Arginine is an awkward thing to bind. Its tip is charged and comfortable in water, while its stalk is greasy, so a partner that covers it has to accommodate both. The site here, on a gammaproteobacterial CoA pyrophosphatase, mixes arginines with hydrophobic side chains and exposed backbone, and the binder is a nanobody. All the structures and binding effects below are inferred by computation, not observed.

Target sequence: MSIVRRISSLLSRDRIHQPNSTYTQAAVLIGIVRAPYGEQVIFNRRASSMNNHASEICLPGGVLECVDQNSHTNAALREAKEEIGLPKENVQVIGVLESCITSQYIEVTPIVAIVRRPAEWILQTHEVEEVVELPLSSFLEVRNYRHISKSYYGREINTVSITCNSCEIWGLTAKIMRQLQQLID

Starting nanobody: QVKLEESGGGLVQAGGSLRLSCAASERTFADYPSAWFRQAPGAEREFVAVINWDGSSTYYADSVKGRFTISRDNAKVTVYLQMNNLKREDTAVYFCAVNIFDNLGTKASQYDYWGQGTQVTVSS

Here is the predicted structure of the unmutated complex.
């Protein structure tokens, strides 16, 4: 059984908990590109011109909008289309991870999917500098995660970090990927 | 690089049998649904049969149901098409293909990797 099939067998098809109505709702996409030589996870590198988290690695996603009809899946797919030009027909959803709550009271629901890479990515360049594809296997190895202190805008924060192919991923994005690792551990 | 290689085509008389093979260069193809398509001269590529990753589910075009059998040997990373009671209308180039999605797709646009094709010619 491949790792992708194992993940699929362990995931819930629906959200595990009802959304908290006091939190802003958001969704992100864990898009897994299946390739003969190994699976890759799709990330955005945020544009250097952004006010917050410039040049950081994150998952495609964003806040739910009315057009999403309260569907976190619809939001994740809409945001991926807007940010990197990923068509909905290139995505096969395989399940949903437990939500994470940010310090700004945003409830983020991760949607896990298989992705057929389009011929090219079409970036929203005000938000996304590039698409970064990193090996899924690196995020599923518990020994690759570290607890660290970050100095961020003059504050010390404690967070999770993982470095993959010289890309540092930390904070919420690393926490979400750690949840996927914990699911299959 | 990554290859799907069909074999087993040729000339056969109507009512005869052939077995096509599709060997994959990469072990990961054993995890993908696989299908056979065919294309007659001047026609569009047409679905023939599909098999899921472990062989437990299959689906056939109506024109071949009961005559053709799709199977796979994942130890050899090979998919087969046994073709019995062949008819002149079965004459075509046969292509194998794999789908990275976990579904039994019947449209060519759902397939990500393709072989070069093997000719099957059914004479009267």
């Amino acid at each position: 059984m491949s790792i992708v099939r194992r993940i699929s067998s362990l995931l819930s098809r629906d959200r595990i908990h009802q959304p908290n109505s006091t939190y802003t709702q958001a969704a992100v996409l864990i898009g897994i590109v299946r390739a003969p030589y190994g699976e890759q996870v799709i990330f955005n590198r945020r544009a250097s011109s952004m006010n917050n988290h410039a040049s950081e690695i994150c998952l495609p996603g964003g806040v739910l909008e009315c057009v999403d009809q309260n569907s976190h899946t619809n939001a994740a797919l809409r945001e991926a289309k807007e940010e990197i030009g990923l068509p909905k027909e290139n995505v096969q959803v395989i399940g949903v991870l437990e939500s994470c709550i940010t310090s700004q009271y945003i409830e983020v629901t991760p949607i896990v999917a298989i992705v057929r890479r389009p011929a090219e990515w079409i970036l929203q360049t005000h938000e996304v500098e590039e698409v970064v594809e990193l090996p899924l296997s690196s995020f599923l190895e518990v020994r690759n995660y570290r607890h660290i202190s970050k100095s961020y805008y003059g504050r010390e924060i404690n967070t999770v970090s993982i470095t993959c192919n010289s890309c540092e991923i930390w904070g919420l994005t690393a926490k979400i990927m750690r949840q996927l690792q914990q699911l299959i551990d | 690089q990554v290859k799907l290689e069909e074999s087993g085509g040729g000339l056969v008389q109507a009512g005869g049998s052939l077995r096509l093979s599709c060997a994959a260069s990469e072990r990961t193809f054993a995890d993908y649904p696989s299908a056979w398509f065919r294309q007659a001269p001047g026609a569009e590529r047409e679905f023939v049969a599909v098999i899921n990753w472990d062989g437990s589910s299959t689906y056939y075009a109506d024109s071949v149901k009961g005559r053709f059998t799709i199977s796979r040997d994942n130890a050899k990373v090979t998919v087969y098409l046994q073709m019995n009671n062949l008819k002149r209308e079965d004459t075509a180039v046969y292509f194998c293909a794999v789908n990275i999605f976990d579904n039994l797709g019947t449209k060519a646009s759902q397939y990500d990797y393709w072989g070069q094709g093997t000719q099957v010619t059914v004479s009267s």

Residues are numbered sequentially along each chain, not by an antibody scheme. Each mutant is built from, and compared with, the best design so far: the incumbent.

## Mutant 1: Neighbors in CDR3

We begin with p.Phe101Ser and p.Asp102Gln. The binder's Phe101 rests against target Asn90, Val91, Gln92, Ile114 and Arg116, while its Asp102 forms a salt bridge with target Arg5 and a backbone hydrogen bond with Gln92. For this variant, predicted affinity declines sharply, and no reliable binding pose emerges. Losing the ring, the charge or both could be responsible.

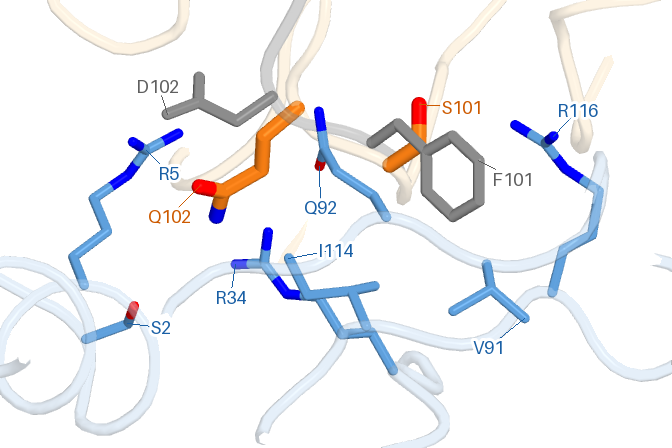
Substitutions p.Phe101Ser and p.Asp102Gln, overlaid on the incumbent's pose near target Arg5, Gln92 and Ile114, with old side chains gray, new ones orange and target residues blue. These views use one predicted model apiece and draw its polar contacts as dashes; some don't hold up in repeat predictions, and the text doesn't count them.

## Mutant 2: Charge at 112

The substitution p.Asp112Arg replaces a CDR3 aspartate that lies against target Arg116 and forms a salt bridge with it. The binder's modelled hold is far weaker, with no dependable pose. The likely reason is that an attraction has become a repulsion between two arginines.

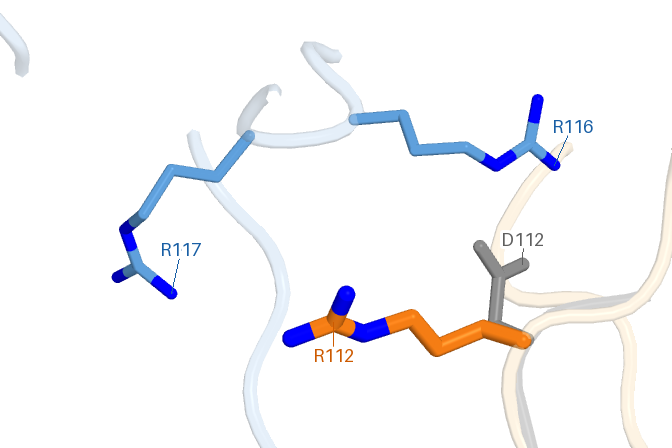
Substitution p.Asp112Arg, overlaid on the incumbent's pose beside target Arg116 and Arg117.

## Mutant 3: Aromatics and an acid

This mutant combines p.Asp31Ser, p.Tyr32Phe, p.Phe101Leu and p.Tyr113Leu. In CDR1, Asp31 hydrogen-bonds to target Ser2 and pairs with Arg5 and Arg34, and Tyr32 leans on that same Arg34. In CDR3, Phe101 covers the patch around target Ile114, and Tyr113 meets target Pro36.

In this model, the set appears to leave the binder much worse at binding, and its placement becomes uncertain. An acid and two rings disappear together, so no single culprit can be named.

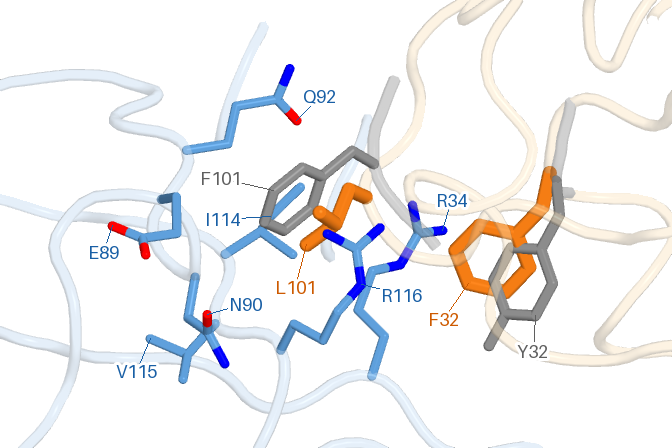
Substitutions p.Phe101Leu and p.Tyr32Phe, overlaid on the incumbent's pose near target Arg34, Ile114 and Arg116.

## Mutant 4: Tyrosines to asparagines

Here p.Tyr32Asn and p.Tyr113Asn replace the binder rings that touch target Arg34 and Pro36, respectively. Computed affinity drops steeply, and the model cannot settle on a complex. Short, polar asparagine is probably a poor stand-in for a broad ring in at least one of these spots.

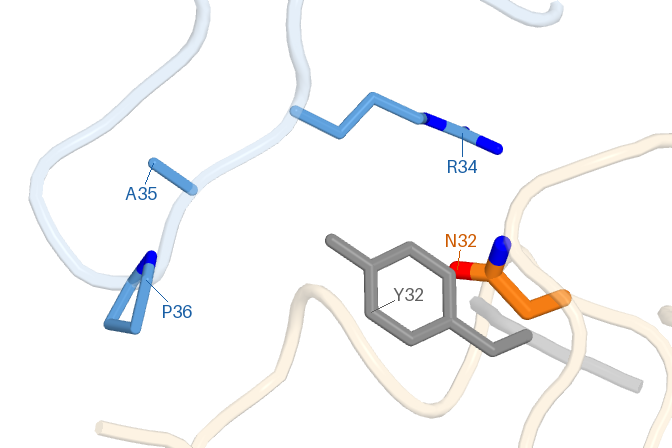
Substitution p.Tyr32Asn with target Arg34, Ala35 and Pro36.

## Mutant 5: Tyrosine at 28

With p.Thr28Tyr, we change a CDR1 threonine that touches target Pro36 and hydrogen-bonds to its backbone. The binder's predicted hold is weaker.

The new ring lies against target Ala35 and Pro36, and binder Tyr32 gains a hydrogen bond to target Arg34. However, the threonine's bond is gone, binder Glu26 and Phe29 come off Pro36, and binder Val2 leaves target Tyr37. The extra bulk seems to displace its neighbors.

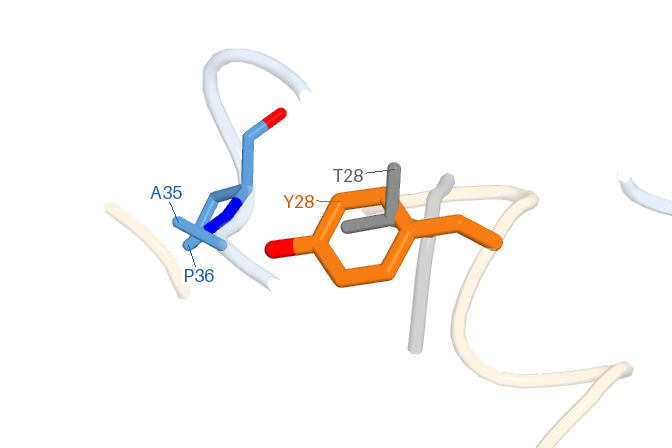
Substitution p.Thr28Tyr beside target Ala35 and Pro36.

## Mutant 6: Across the three loops

Next come p.Tyr32Ile, p.Trp53Gln, p.Asp102Thr and p.Tyr113Ile. The binder's tyrosines contact target Arg34 and Pro36, while Trp53, in CDR2, lies against target Arg5, the salt-bridge partner of Asp102. The model makes this binder far worse at binding and finds no convincing pose. Arg5 loses both an aromatic and an acidic partner, which may matter, though the tyrosine changes cloud the picture.

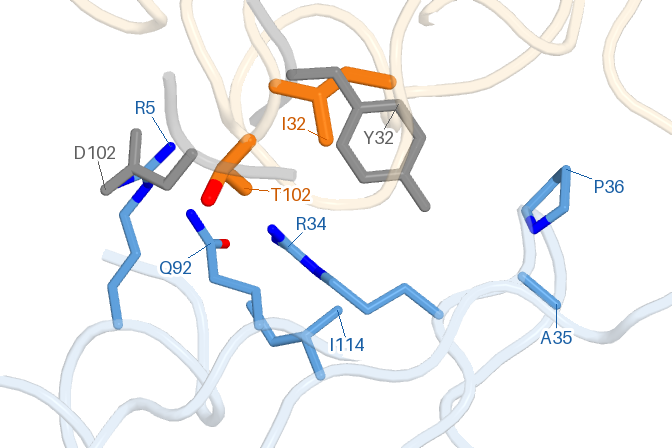
Substitutions p.Asp102Thr and p.Tyr32Ile, overlaid on the incumbent's pose near target Arg5, Arg34 and Gln92.

## Mutant 7: Leucine and glutamine in CDR3

The pair p.Phe101Leu and p.Asp102Gln revisits the binder's ring over target Ile114 and its acid at target Arg5. Predicted affinity falls a long way, again without a trustworthy pose. Keeping position 101 hydrophobic is apparently not enough, at least when 102 is neutral.

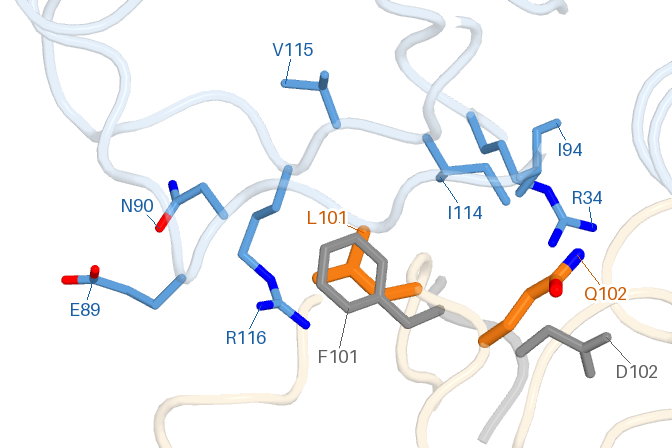
Substitutions p.Phe101Leu and p.Asp102Gln with target Arg34, Asn90, Ile114 and Arg116.

## Mutant 8: Glycine at 28

The substitution p.Thr28Gly removes the binder side chain that sits against target Pro36 and bonds to its backbone. In this variant, the binder's computed hold is stronger, and it becomes the incumbent.

Gly28 only grazes Pro36, but binder Tyr32 now reaches that proline and hydrogen-bonds to the backbone of target Ala35. Binder Ile100, meanwhile, loses a backbone hydrogen bond to target Arg34. Taken with the tyrosine result, this suggests that room or flexibility at 28 is worth more than a direct contact.

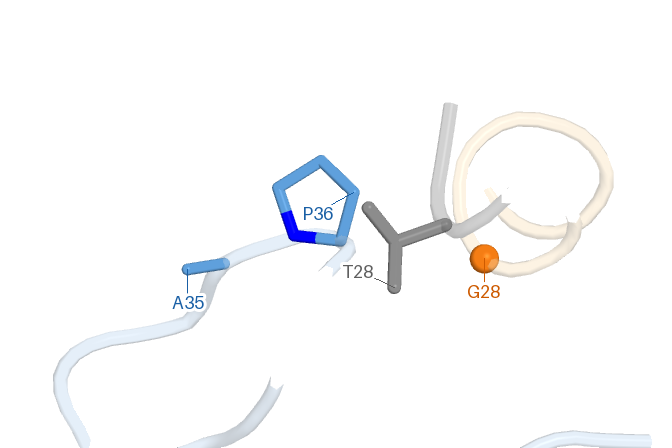
Substitution p.Thr28Gly beside target Ala35 and Pro36.

## Mutant 9: A pair of methionines

Now p.Trp53Met and p.Tyr113Met replace the binder rings on target Arg5 and Pro36. In this model, they appear to leave the binder much worse at binding, with no well-defined pose. Flexible methionine may lack the flat face that suits an arginine or a proline, though either change could dominate.

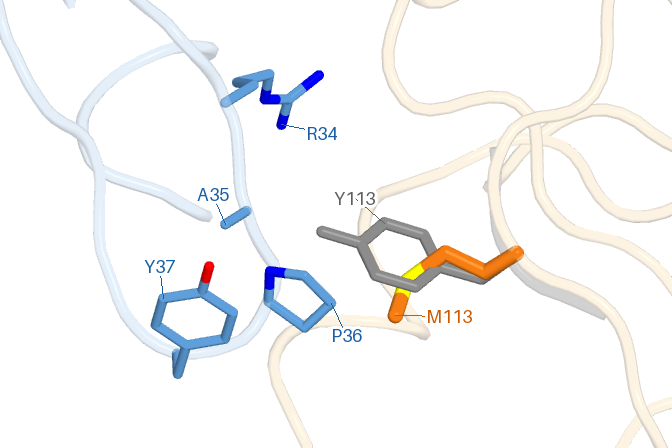
Substitution p.Tyr113Met, overlaid on the incumbent's pose near target Arg34, Pro36 and Tyr37.

## Mutant 10: Lysine at 109

The substitution p.Ser109Lys alters a CDR3 serine that has no consistent contact with the target. Predicted affinity holds roughly steady, and the incumbent stays. The lysine finds no lasting partner either, so its charge is probably too far from the target's arginines to matter.

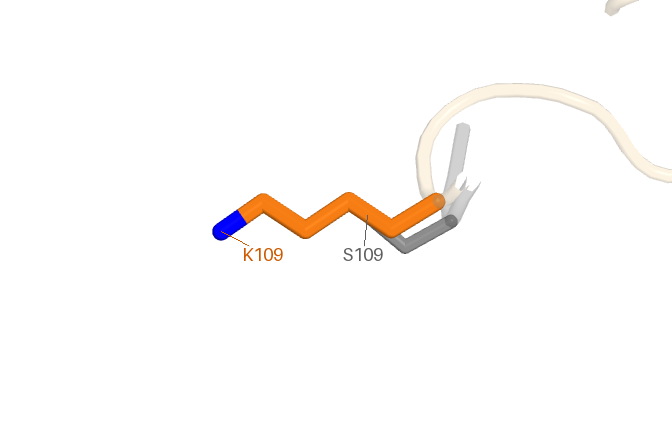
Substitution p.Ser109Lys, with no target residue near enough to draw.

## Mutant 11: The acids and Tyr32

This mutant carries p.Asp31Pro, p.Tyr32His, p.Asp102Glu and p.Asp112Tyr. Between them, the binder's aspartates pair with target Arg5, Arg34 and Arg116, while Tyr32 contacts target Arg34, Ala35 and Pro36. The modelled hold is far weaker, and no credible pose remains. Removing two negative charges and constraining CDR1 with a proline are plausible causes, but the substitutions cannot be judged separately.

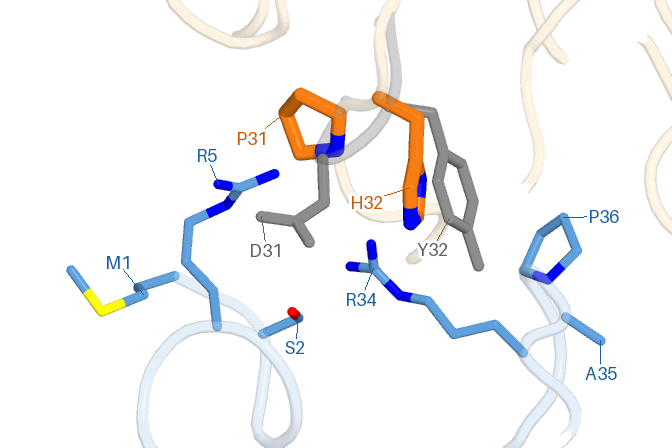
Substitutions p.Asp31Pro and p.Tyr32His, overlaid on the incumbent's pose near target Ser2, Arg5, Arg34 and Pro36.

## Mutant 12: Positions 33 and 102

Here p.Pro33Val accompanies p.Asp102Glu. The binder's Pro33, in CDR1, makes no regular target contact, whereas Asp102 bonds to target Arg5 and Gln92. In this model, the pair appears to leave the binder far better at binding, giving a new incumbent.

Glu102 keeps both bonds, settles against target Arg5 and Ile114, and adds a hydrogen bond to target Ser8. Binder Ile100 regains its backbone bond to target Arg34 and also meets Ile114. Binder Asp31 gives up its bonds to Arg5 but gains one to the backbone of target Ser2.

Glutamate offers the same charge with a longer reach, which could explain the gain. Yet Val33, though still out of contact, may help by reshaping its loop, so neither earns sole credit. Glutamate also failed to rescue mutant 11.

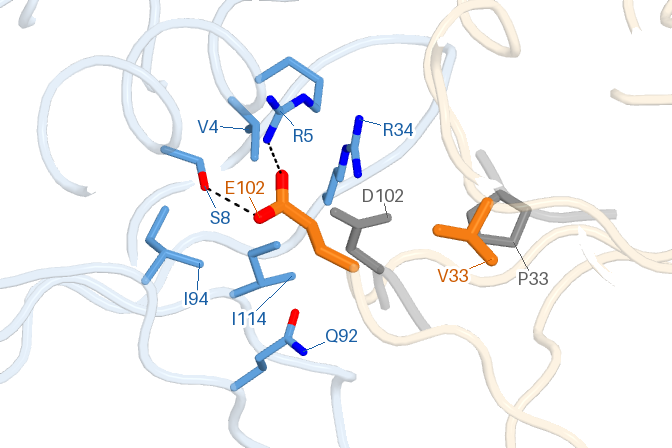
Substitutions p.Asp102Glu and p.Pro33Val with target Arg5, Ser8, Gln92 and Ile114.

## Mutant 13: Asp31 and the middle of CDR3

The substitutions are p.Asp31Tyr, p.Ile100Gln, p.Phe101Gln and p.Asn103His. The binder's Asp31 touches target Ser2, Arg5 and Arg34, its Ile100 and Phe101 share target Ile114 and Arg116, and its Asn103 just brushes target Gln92. Computed affinity declines heavily, and the pose becomes unreliable. Polar glutamines probably suit the greasy patch poorly, although the other changes may contribute.

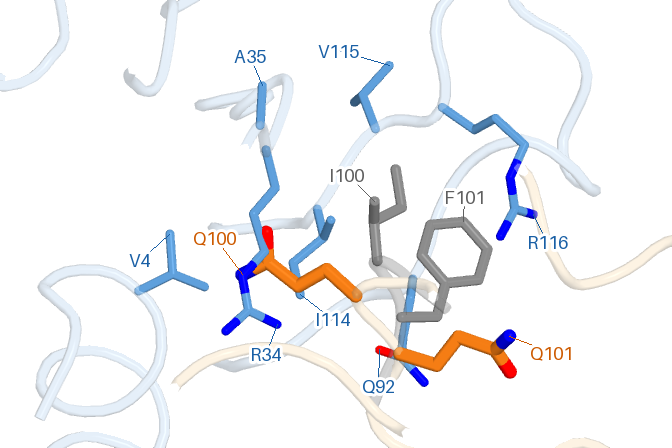
Substitutions p.Phe101Gln and p.Ile100Gln, overlaid on the incumbent's pose near target Arg34, Ile114 and Arg116.

## Mutant 14: Around the rim

This set comprises p.Phe29Ile, p.Asn99Ser, p.Gly105Asn and p.Ser109Lys. The binder's Phe29, in CDR1, rests on target Pro36. In CDR3, Asn99 hydrogen-bonds to target Arg116, while Gly105 and Ser109 have no stable contact. The predicted hold is stronger, and this mutant takes over as incumbent.

Ile29 stays on Pro36, Ser99 hardly reaches Arg116, and Asn105 and Lys109 remain clear of the target. New hydrogen bonds join binder Asn103 to target Gln92 and binder Gln110 to Arg116, hinting that CDR3 has resettled. Lys109 made little difference alone earlier, and the contacts do not reveal which substitution helps.

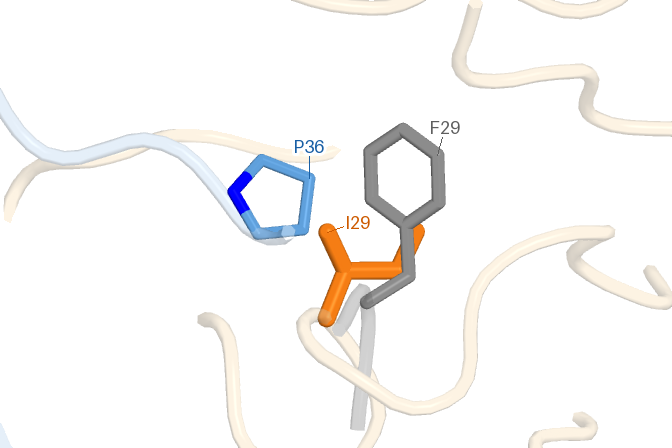
Substitution p.Phe29Ile beside target Pro36.

## Mutant 15: Around target Arg34

Here we have p.Asp31Pro, p.Tyr32Phe, p.Ile100Met and p.Tyr113His. The binder's Asp31 bonds to target Ser2 and Arg34, Tyr32 leans on Arg34, and Ile100 spans target Arg34, Ile114 and Arg116. Tyr113 only skims the target from Arg34 to Pro36.

The model leaves this binder much worse at binding, with no secure pose. Proline cannot reproduce the aspartate's salt bridge or side-chain hydrogen bonds, a plausible but unisolated cause.

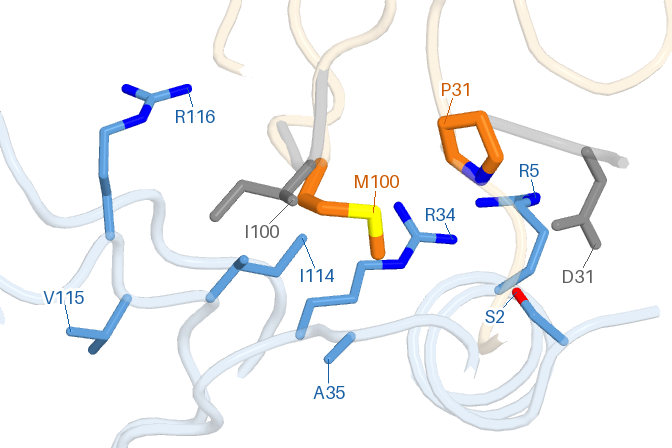
Substitutions p.Asp31Pro and p.Ile100Met, overlaid on the incumbent's pose near target Ser2, Arg34 and Ile114.

## What this target wants

The best design is mutant 14, which carries p.Thr28Gly, p.Phe29Ile, p.Pro33Val, p.Asn99Ser, p.Asp102Glu, p.Gly105Asn and p.Ser109Lys. It is predicted to bind far better than the starting nanobody, through a confidently modelled interface.

Final sequence: QVKLEESGGGLVQAGGSLRLSCAASERGIADYVSAWFRQAPGAEREFVAVINWDGSSTYYADSVKGRFTISRDNAKVTVYLQMNNLKREDTAVYFCAVSIFENLNTKAKQYDYWGQGTQVTVSS

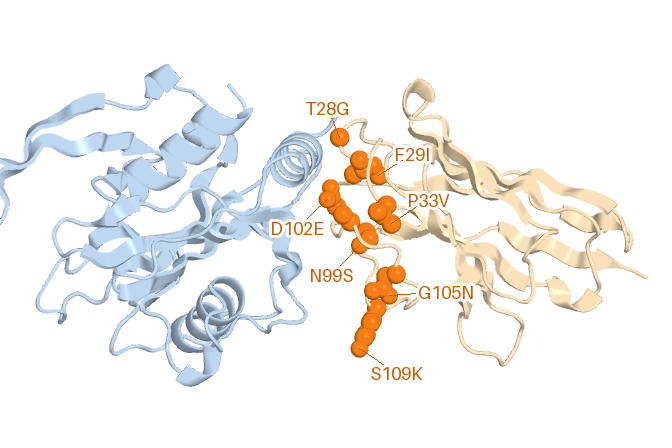
The final complex, with the target pale blue, the binder pale orange and side chains that differ from the start shown as orange spheres.

The predictions favor an acid for each contacted arginine: binder Asp31 for target Arg34, Glu102 for Arg5 and Asp112 for Arg116. They also favor rings alongside, with binder Tyr32 on Arg34 and Trp53 on Arg5, and a hydrophobic center of binder Ile100 and Phe101 over target Ile114. Near target Pro36, they prefer a tiny residue at binder position 28 and accept isoleucine at 29. At the edge, polar Asn103 and Gln110 on the binder supply hydrogen bonds to target Gln92 and Arg116.

The clearest things to avoid are a positive charge at binder position 112 and bulk at 28, each tested alone. Neutralizing the other acids, or replacing the rings at 32, 53, 101 and 113, also looks risky in the predictions, though that evidence comes entirely from combined substitutions.